# Design review: an antibody Fv against a bacterial acyl-ACP synthetase/acyltransferase

The target was the bifunctional acyl-[acyl carrier protein] synthetase/2-acylglycerophosphoethanolamine acyltransferase of Gammaproteobacteria, possibly just one domain of it.

Target sequence: MLLIAKVFATIKGRVKRFAKIAGEMVSLESVEQLAAKASEGNHAVVAVNDPRRGESLVLFTTDKQLDRSMLSALAKSTGVAEIAVPKDIRFLKEIPVLGSGKTDFVSLKQLAEQENN

Starting Fv: VH: EVQLQESGPSLVKPSQTLSLTCSVTGDSVTSNDWSWIRKFPGNKLEYMGYISYSGSTYYHPSLKSRISITRDTSKNQHYLQLSSVTTEDTATYYCANKYGFYWGEGTLVTVSA VL: DIVLTQSPATLSVTPGDSVSLSCRASQSVDVLLHWYQQKSHESPRLLIKYAKLRRSGIPSRFSGSGSGTDFTLSINSVETEDFGMYFCQQLKSNISTFGGGTKLEIK

Predicted complex (target, then binder):
Amino acid sequence: MLLIAKVFATIKGRVKRFAKIAGEMVSLESVEQLAAKASEGNHAVVAVNDPRRGESLVLFTTDKQLDRSMLSALAKSTGVAEIAVPKDIRFLKEIPVLGSGKTDFVSLKQLAEQENN
Amino acid sequence: EVQLQESGPSLVKPSQTLSLTCSVTGDSVTSNDWSWIRKFPGNKLEYMGYISYSGSTYYHPSLKSRISITRDTSKNQHYLQLSSVTTEDTATYYCANKYGFYWGEGTLVTVSA
Amino acid sequence: DIVLTQSPATLSVTPGDSVSLSCRASQSVDVLLHWYQQKSHESPRLLIKYAKLRRSGIPSRFSGSGSGTDFTLSINSVETEDFGMYFCQQLKSNISTFGGGTKLEIK
Repeated sequence: MLLIAKVFATIKGRVKRFAKIAGEMVSLESVEQLAAKASEGNHAVVAVNDPRRGESLVLFTTDKQLDRSMLSALAKSTGVAEIAVPKDIRFLKEIPVLGSGKTDFVSLKQLAEQENN
Repeated sequence: EVQLQESGPSLVKPSQTLSLTCSVTGDSVTSNDWSWIRKFPGNKLEYMGYISYSGSTYYHPSLKSRISITRDTSKNQHYLQLSSVTTEDTATYYCANKYGFYWGEGTLVTVSA
Repeated sequence: DIVLTQSPATLSVTPGDSVSLSCRASQSVDVLLHWYQQKSHESPRLLIKYAKLRRSGIPSRFSGSGSGTDFTLSINSVETEDFGMYFCQQLKSNISTFGGGTKLEIK
């Protein structure tokens, strides 16, 4: 029982690397891959609540020059839907990591839910 | 921080198979699309093909009967094999990522009897 | 194949001159075009990504413009270290292609 519940929670956490945006399912990993095509920096994408659309994307990047117009052009040319192109792109000097070295998506989601300051 | 280094023989005889290794440091071989490009005498560049992050391969149509790009995730390397070489395959061979951000130093391979 | 035609083949200039290098594609590549510099015995150095975006660390005297089929690399006030070969590359196709190059040389 307890072991099954822990395994289910782990699998569910990995499966929740998607967002529902205006009724469409978007893989957060696929959005990170789009950013990686545009830039040699490090990128991480999280979903946040959006009153109009259900969820919206926040892209964190270590590349100050990465902007939405480049991502949109790449999306068009590679057949990626425009809805999967983040509108909110934020610079971080480093992408936060856990003690394991894996991306710290919890901290990133907390940052994404903050507006300014 | 991503670094690529080509290695392999500098001289290959006609009809043999040219085999090159690209060693990747600072990134995982499964985290990028990895390509081979060659530069002929006379400064002509040819994109030979690539192996995607998922392991799918894509080859230049003029080469697809003779080319193989593979990888070894445990060694963090990817490989070029070009069979049945002729003197026209004499070139400097580069490994790079597909999007052109990272290039190796290049290695000159001469095909000569 | 998408053919990239670069012009001129050779451009002879004095340091301090401003120049434009042309790359034309046989069909639209949208903005999926890179510009590289390559000096003798060196690997290609990416200067401009996706038609107009200067790569981090590239001097501001380099700029790119264009979309579709017509692309320009501009070098404002050429410096002595800028002499060498310049190549464009289209990334629209799975198997990309390169232009034939422009040699930038001292007059």

The site spanned two stretches of the target. In one, helical Lys37 and Ala38 led into a loop bearing Ser39 and Glu40. In the other, a loop containing Asp63 and Gln65 led into a helical surface with a nonpolar patch of Met70, Ala73 and Leu74, flanked by Ser69 and Ser77.

All structures and binding outcomes described here came from computational prediction, not measurement. Antibody residues are marked VH or VL and numbered sequentially along each chain. Each variant was compared with its parent sequence, the best design up to that point.

## CDR-H3 and CDR-L2 around target Lys37 to Glu40

The first variant combined VH F101V with VL Y50L+S56G. VH Phe101 lay along target Lys37 to Glu40. VL Tyr50 hydrogen-bonded to the backbone of target Lys37 and rested against Lys37, Ala38, Met70 and Leu74, while VL Ser56 grazed target Gln65. Introducing these replacements was predicted to lower binding, and the Fv could not be placed reliably. Smaller aliphatic side chains may have covered less surface than the two rings, and leucine has no hydroxyl to offer a hydrogen bond.

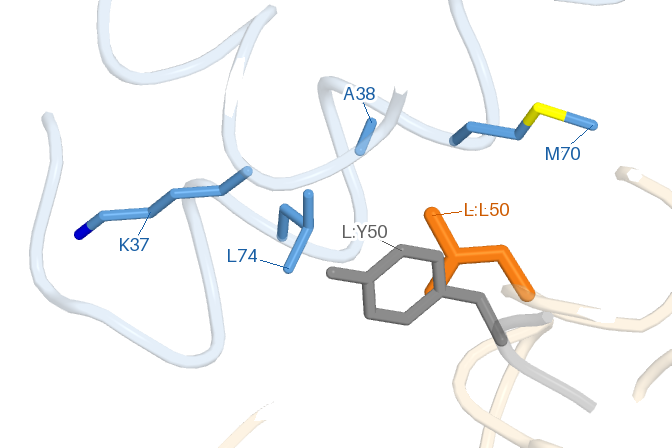
VL Y50L beside target Lys37, Ala38, Met70 and Leu74, with the old side chain in gray, the new one in orange and target residues in blue. Dashes in these pictures mark polar contacts in a single prediction; only those that persist from model to model count as bonds in the text.

VH Y99E+F101N was paired with VL L53S. Alongside VH Phe101, VH Tyr99 leaned on target Lys37, and VL Leu53 touched target Met70. The predicted interface was far worse than that of the parent sequence. No dependable pose emerged to show whether the glutamate reached the lysine. Making three packing residues small and polar probably removed too much nonpolar contact.

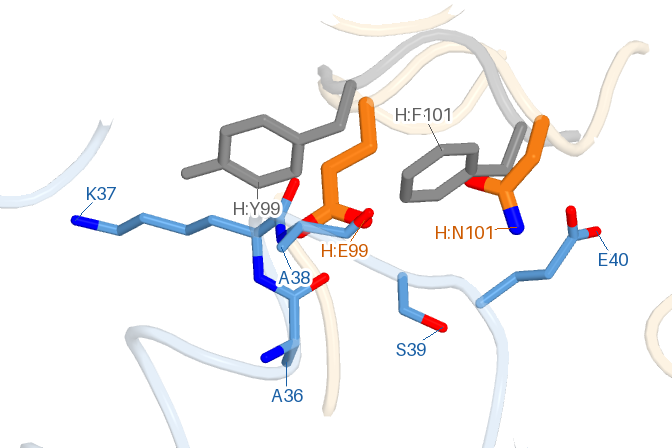
VH Y99E+F101N, overlaid on the parent pose beside target Ala36 to Glu40.

VH Y99L+F101L replaced the same two rings and came with VL R55K, at an arginine that formed a salt bridge with target Glu40. This set was expected to weaken the complex greatly, and its binding geometry was uncertain. Nonpolar character and positive charge were both conserved, which suggests that ring shape, arginine's reach, or both mattered.

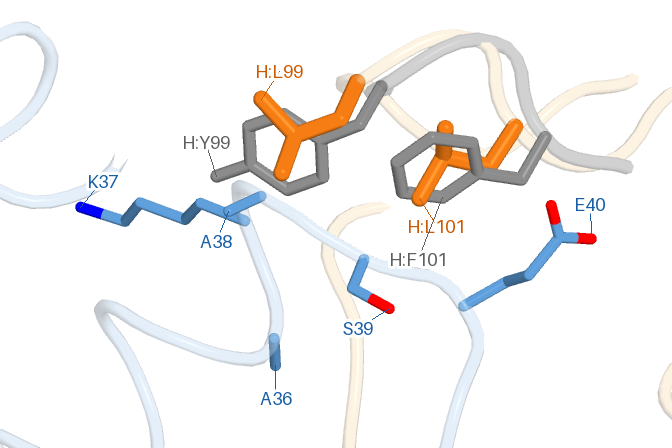
VH Y99L+F101L, overlaid on the parent pose beside target Ala36 to Glu40.

VH Y102E altered a tyrosine that lay against target Glu40 and hydrogen-bonded to its backbone. With this single replacement, the modelled interaction was undermined. The new contacts could not be assigned, but a carboxylate near Glu40 would plausibly add repulsion while giving up the ring's packing.

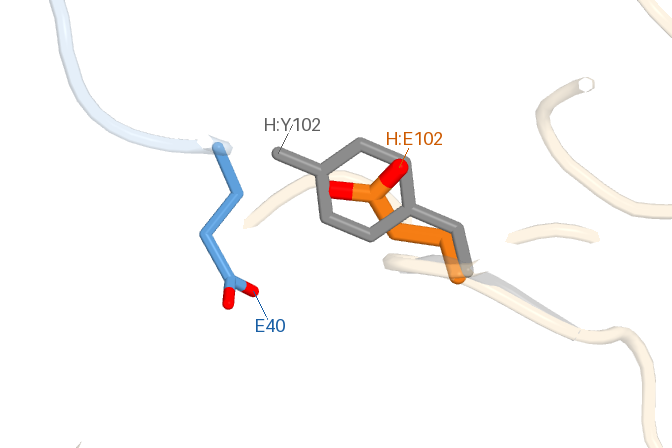
VH Y102E, overlaid on the parent pose beside target Glu40.

## CDR-L1 and neighbouring loops around target Ser77 and Lys37

VH Y99Q with VL L32S changed the tyrosine on target Lys37 and a leucine on target Ser77. Introducing the pair was predicted to lower binding sharply, leaving no trustworthy pose. Both replacements traded hydrophobic surface for polar groups, which are costly to bury without partners, so either could have been responsible.

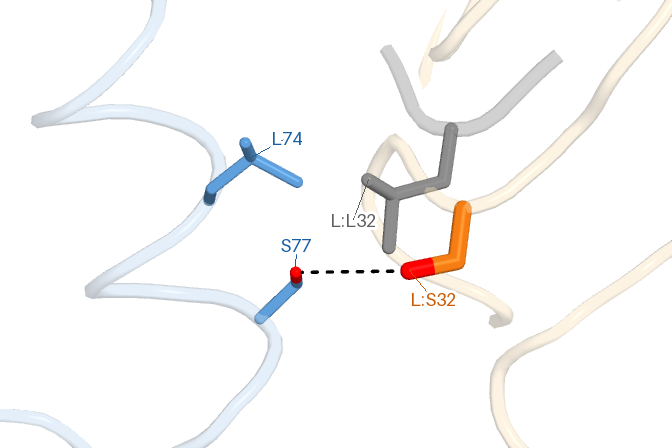
VL L32S beside target Leu74 and Ser77.

VL L32I alone exchanged the leucine on target Ser77 for its isomer. The computed interface was worse than that of the parent sequence. No reliable contacts were available to explain this, though isoleucine branches closer to the backbone and may have fitted the space less well.

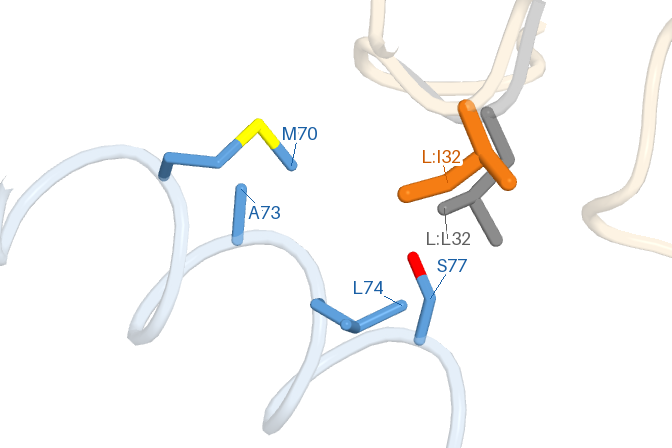
VL L32I beside target Met70, Ala73, Leu74 and Ser77.

VH Y99D+F101N with VL D30F replaced both rings on target Lys37 and an aspartate that only brushed target Ser77. The combination was expected to weaken the complex severely, and the Fv had no well-defined placement. Any benefit from a new ring at the margin was probably outweighed by losing the two in CDR-H3.

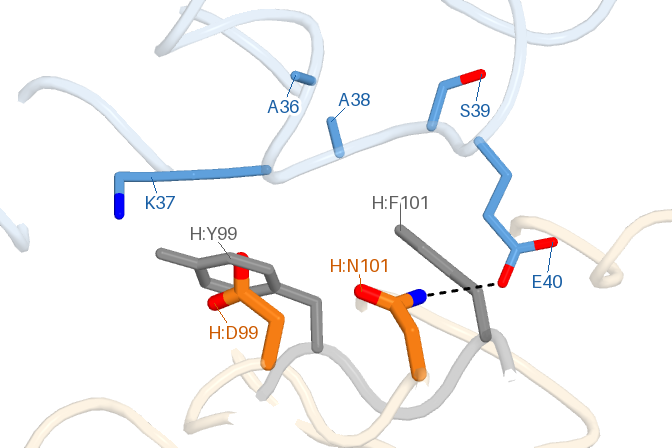
VH Y99D+F101N beside target Ala36 to Glu40.

VL V31Y+Y50Q changed a valine in faint contact with target Ala73 and the tyrosine spanning target Lys37, Ala38, Met70 and Leu74. Owing to these replacements, the predicted interaction was badly undermined, with no credible pose. Glutamine may have been unable to bridge the two stretches as the ring did, although crowding by the new tyrosine was also possible.

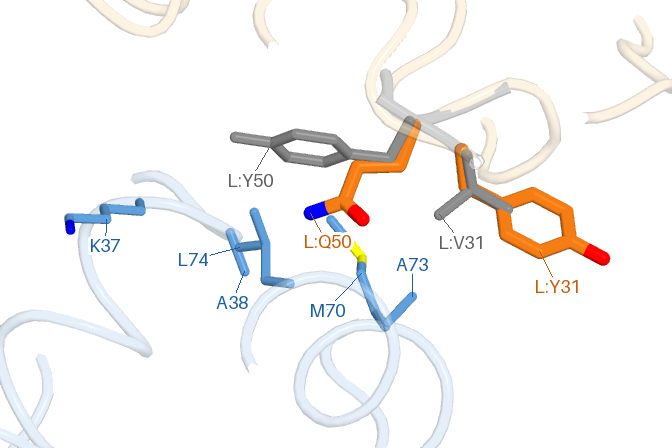
VL V31Y+Y50Q beside target Lys37, Ala38, Met70, Ala73 and Leu74.

VL D30I+R55V put branched hydrophobic residues in place of the aspartate near target Ser77 and the arginine paired with target Glu40. Introducing them was predicted to lower binding substantially. The arrangement of the complex was uncertain, but valine cannot form a salt bridge, making that loss a likely contributor.

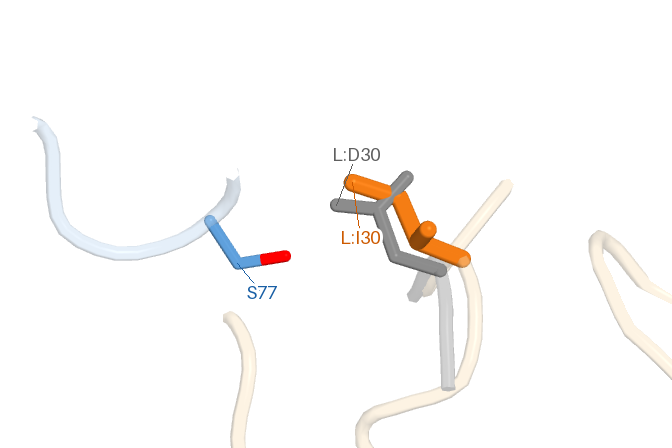
VL D30I, overlaid on the parent pose beside target Ser77.

## The light-chain loops along target Met70 to Ser77

VL K92N, still made on the starting Fv, changed a CDR-L3 lysine that had no consistent target contact. The predicted interface was far better than that of the parent sequence, and this variant became the new parent.

VL Asn92 itself only skimmed target Ser77. Elsewhere, VL Asp30 and VL Leu32 gained packing against target Ala73, VL Leu53 reached target Gln65, and VH Tyr102 lost its hydrogen bond to the target Glu40 backbone. The benefit therefore seemed indirect: removing a long, charged side chain may have let the light chain settle against the helix.

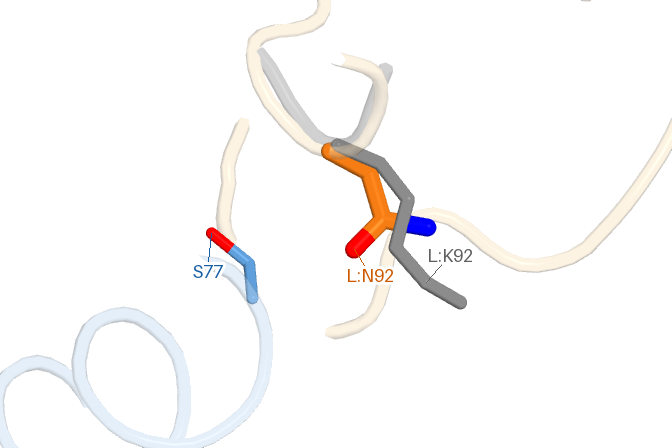
VL K92N beside target Ser77, with the earlier Fv overlaid on the variant's pose.

VL D30E+Y50F+R55L changed the aspartate now on target Ala73, the tyrosine bonded to the target Lys37 backbone, and the arginine paired with target Glu40. It was expected to weaken the complex greatly.

VL Glu30 kept the Ala73 contact and formed a salt bridge with target Lys76, and VL Lys49 gained a hydrogen bond to the target Ala38 backbone. However, VL Phe50 lacked the Lys37 bond and the contact with target Leu74, VL Leu55 scarcely reached Glu40, and VH Phe101 came off Lys37. The new polar contacts apparently could not repay these losses.

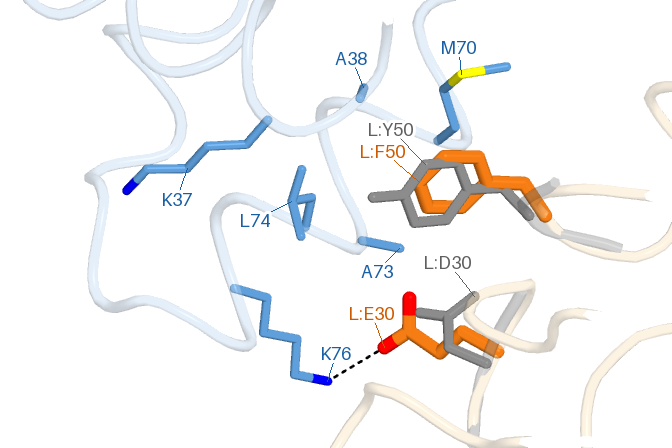
VL D30E+Y50F beside target Lys37, Ala38, Met70, Ala73, Leu74 and Lys76.

VL V31M+L32Q+Y50R altered three residues on the target's nonpolar patch. The valine touched Met70, the leucine Ala73 and Leu74, and the tyrosine Met70 and Leu74 as well as Ala38 and the Lys37 backbone. With these replacements, the modelled interaction was heavily undermined and no pose could be trusted. An amide and a positive charge were probably poor partners for this hydrophobic surface.

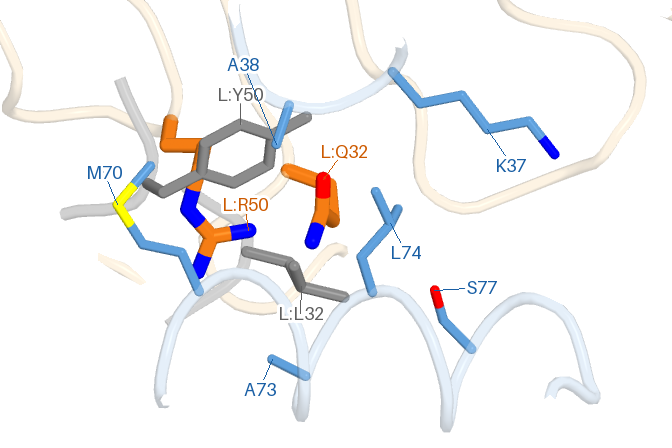
VL L32Q+Y50R beside target Lys37, Ala38, Met70, Ala73, Leu74 and Ser77.

VL V31I+L53S+S93Q changed the valine on target Met70, the leucine on target Gln65 and Met70, and a serine with no lasting contact. Introducing the three was predicted to raise binding, and all were carried forward.

VL Ile31 covered target Ser69, Met70 and Ala73, VL Ser53 still touched Met70, and VL Gln93 made no stable contact. VL Lys49 gained a hydrogen bond to the target Ala38 backbone, while VL Asp30 left Ala73. Isoleucine's extra carbon plausibly filled space along the helix, but no variant isolated its contribution.

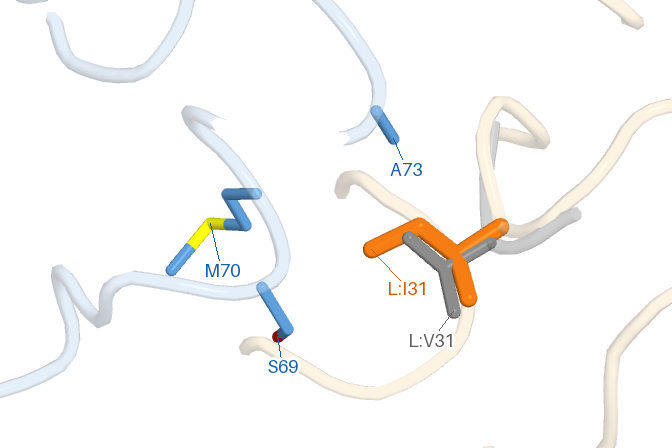
VL V31I beside target Ser69, Met70 and Ala73.

## The heavy-chain loops and target Lys37 to Glu40

VH F101N alone replaced the ring lying on target Lys37, Ser39 and Glu40. It was expected to weaken the complex greatly. VH Asn101 hydrogen-bonded to Glu40 and packed against that residue only. VL Lys49 lost its bond to target Ala38, and VL Asp30 returned to target Ala73. A hydrogen bond seemed a poor exchange for the ring's broad coverage.

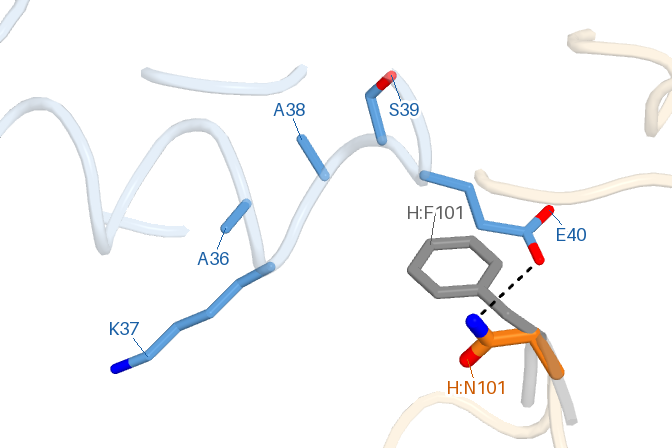
VH F101N beside target Ala36 to Glu40.

VH Y53T+Y99W changed two tyrosines. VH Tyr53 had touched target Gln33 in the starting design but no longer held a regular contact, while VH Tyr99 still leaned on target Lys37. Owing to this pair, the predicted interaction was reinforced, and the variant became the parent sequence.

VH Trp99 reached both Lys37 and target Leu74, and VL Tyr50 regained its packing on Lys37. VH Thr53 had no persistent contact. The larger ring bridging both stretches was the likelier cause, although the replacements were not tested apart.

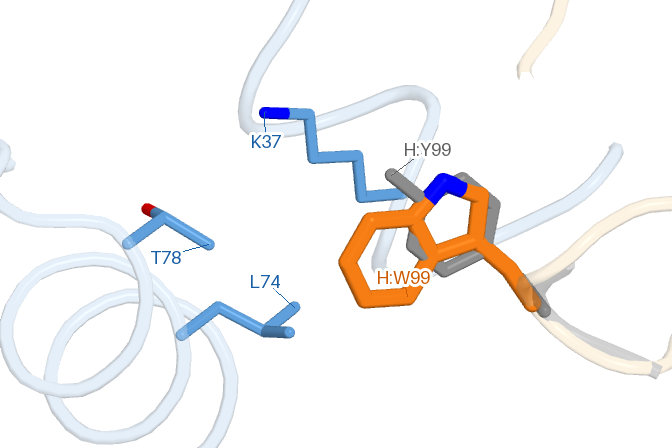
VH Y99W beside target Lys37, Leu74 and Thr78.

VH F101N was then made in this parent, where the phenylalanine covered target Lys37, Ala38, Ser39 and Glu40. Introducing it was predicted to lower binding. The asparagine again touched and hydrogen-bonded to Glu40 alone. The penalty was less severe than before, perhaps because VH Trp99 helped hold the loop against the target.

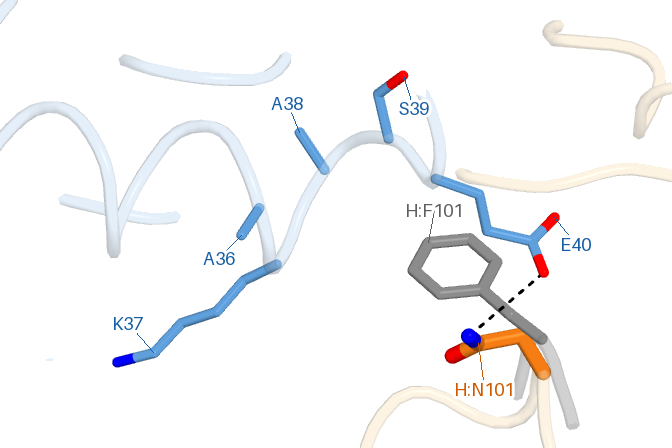
VH F101N in the VH Trp99 background, beside target Ala36 to Glu40.

## The interface as a whole

The best design carried VH Y53T+Y99W and VL V31I+L53S+K92N+S93Q. It was predicted to bind far better than the starting Fv, and its interface was modelled with confidence.

Best design: VH: EVQLQESGPSLVKPSQTLSLTCSVTGDSVTSNDWSWIRKFPGNKLEYMGYISTSGSTYYHPSLKSRISITRDTSKNQHYLQLSSVTTEDTATYYCANKWGFYWGEGTLVTVSA VL: DIVLTQSPATLSVTPGDSVSLSCRASQSVDILLHWYQQKSHESPRLLIKYAKSRRSGIPSRFSGSGSGTDFTLSINSVETEDFGMYFCQQLNQNISTFGGGTKLEIK

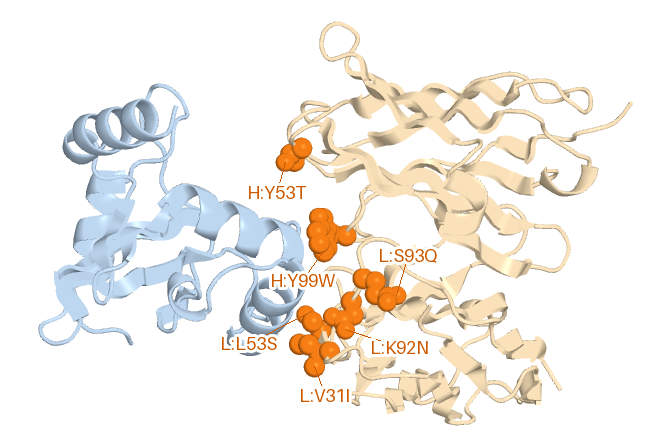
The whole complex, with the target in pale blue, the Fv in pale orange and side chains that differ from the start as orange spheres.

The predictions favored aromatic rings around target Lys37: tryptophan at VH 99 reaching across to Leu74, phenylalanine at VH 101 covering Lys37 to Glu40, and tyrosine at VL 50 bonding to the Lys37 backbone while touching both stretches. The target's Met70, Ala73 and Leu74 patch suited aliphatic side chains, with isoleucine at VL 31 and leucine at VL 32. At VL 92, neutral asparagine was strongly preferred to lysine.

The target's loops took mostly polar partners. Glu40 paired with VL Arg55 and rested against VH Tyr102. Framework residue VL Lys49 formed a salt bridge with target Asp63 and hydrogen bonds to Ser39 and the Ala38 backbone, although it was never varied. VL Ser53 and the backbone of VL Arg54 hydrogen-bonded to target Gln65.

The predictions disfavored asparagine at VH 101, glutamate at VH 102 and isoleucine at VL 32, each tested alone. On evidence from combined replacements only, they also argued against losing the ring at VH 99, the tyrosine at VL 50 or the arginine at VL 55. Overall, they favored keeping and extending the packing across both stretches over trading it for a new hydrogen bond or salt bridge.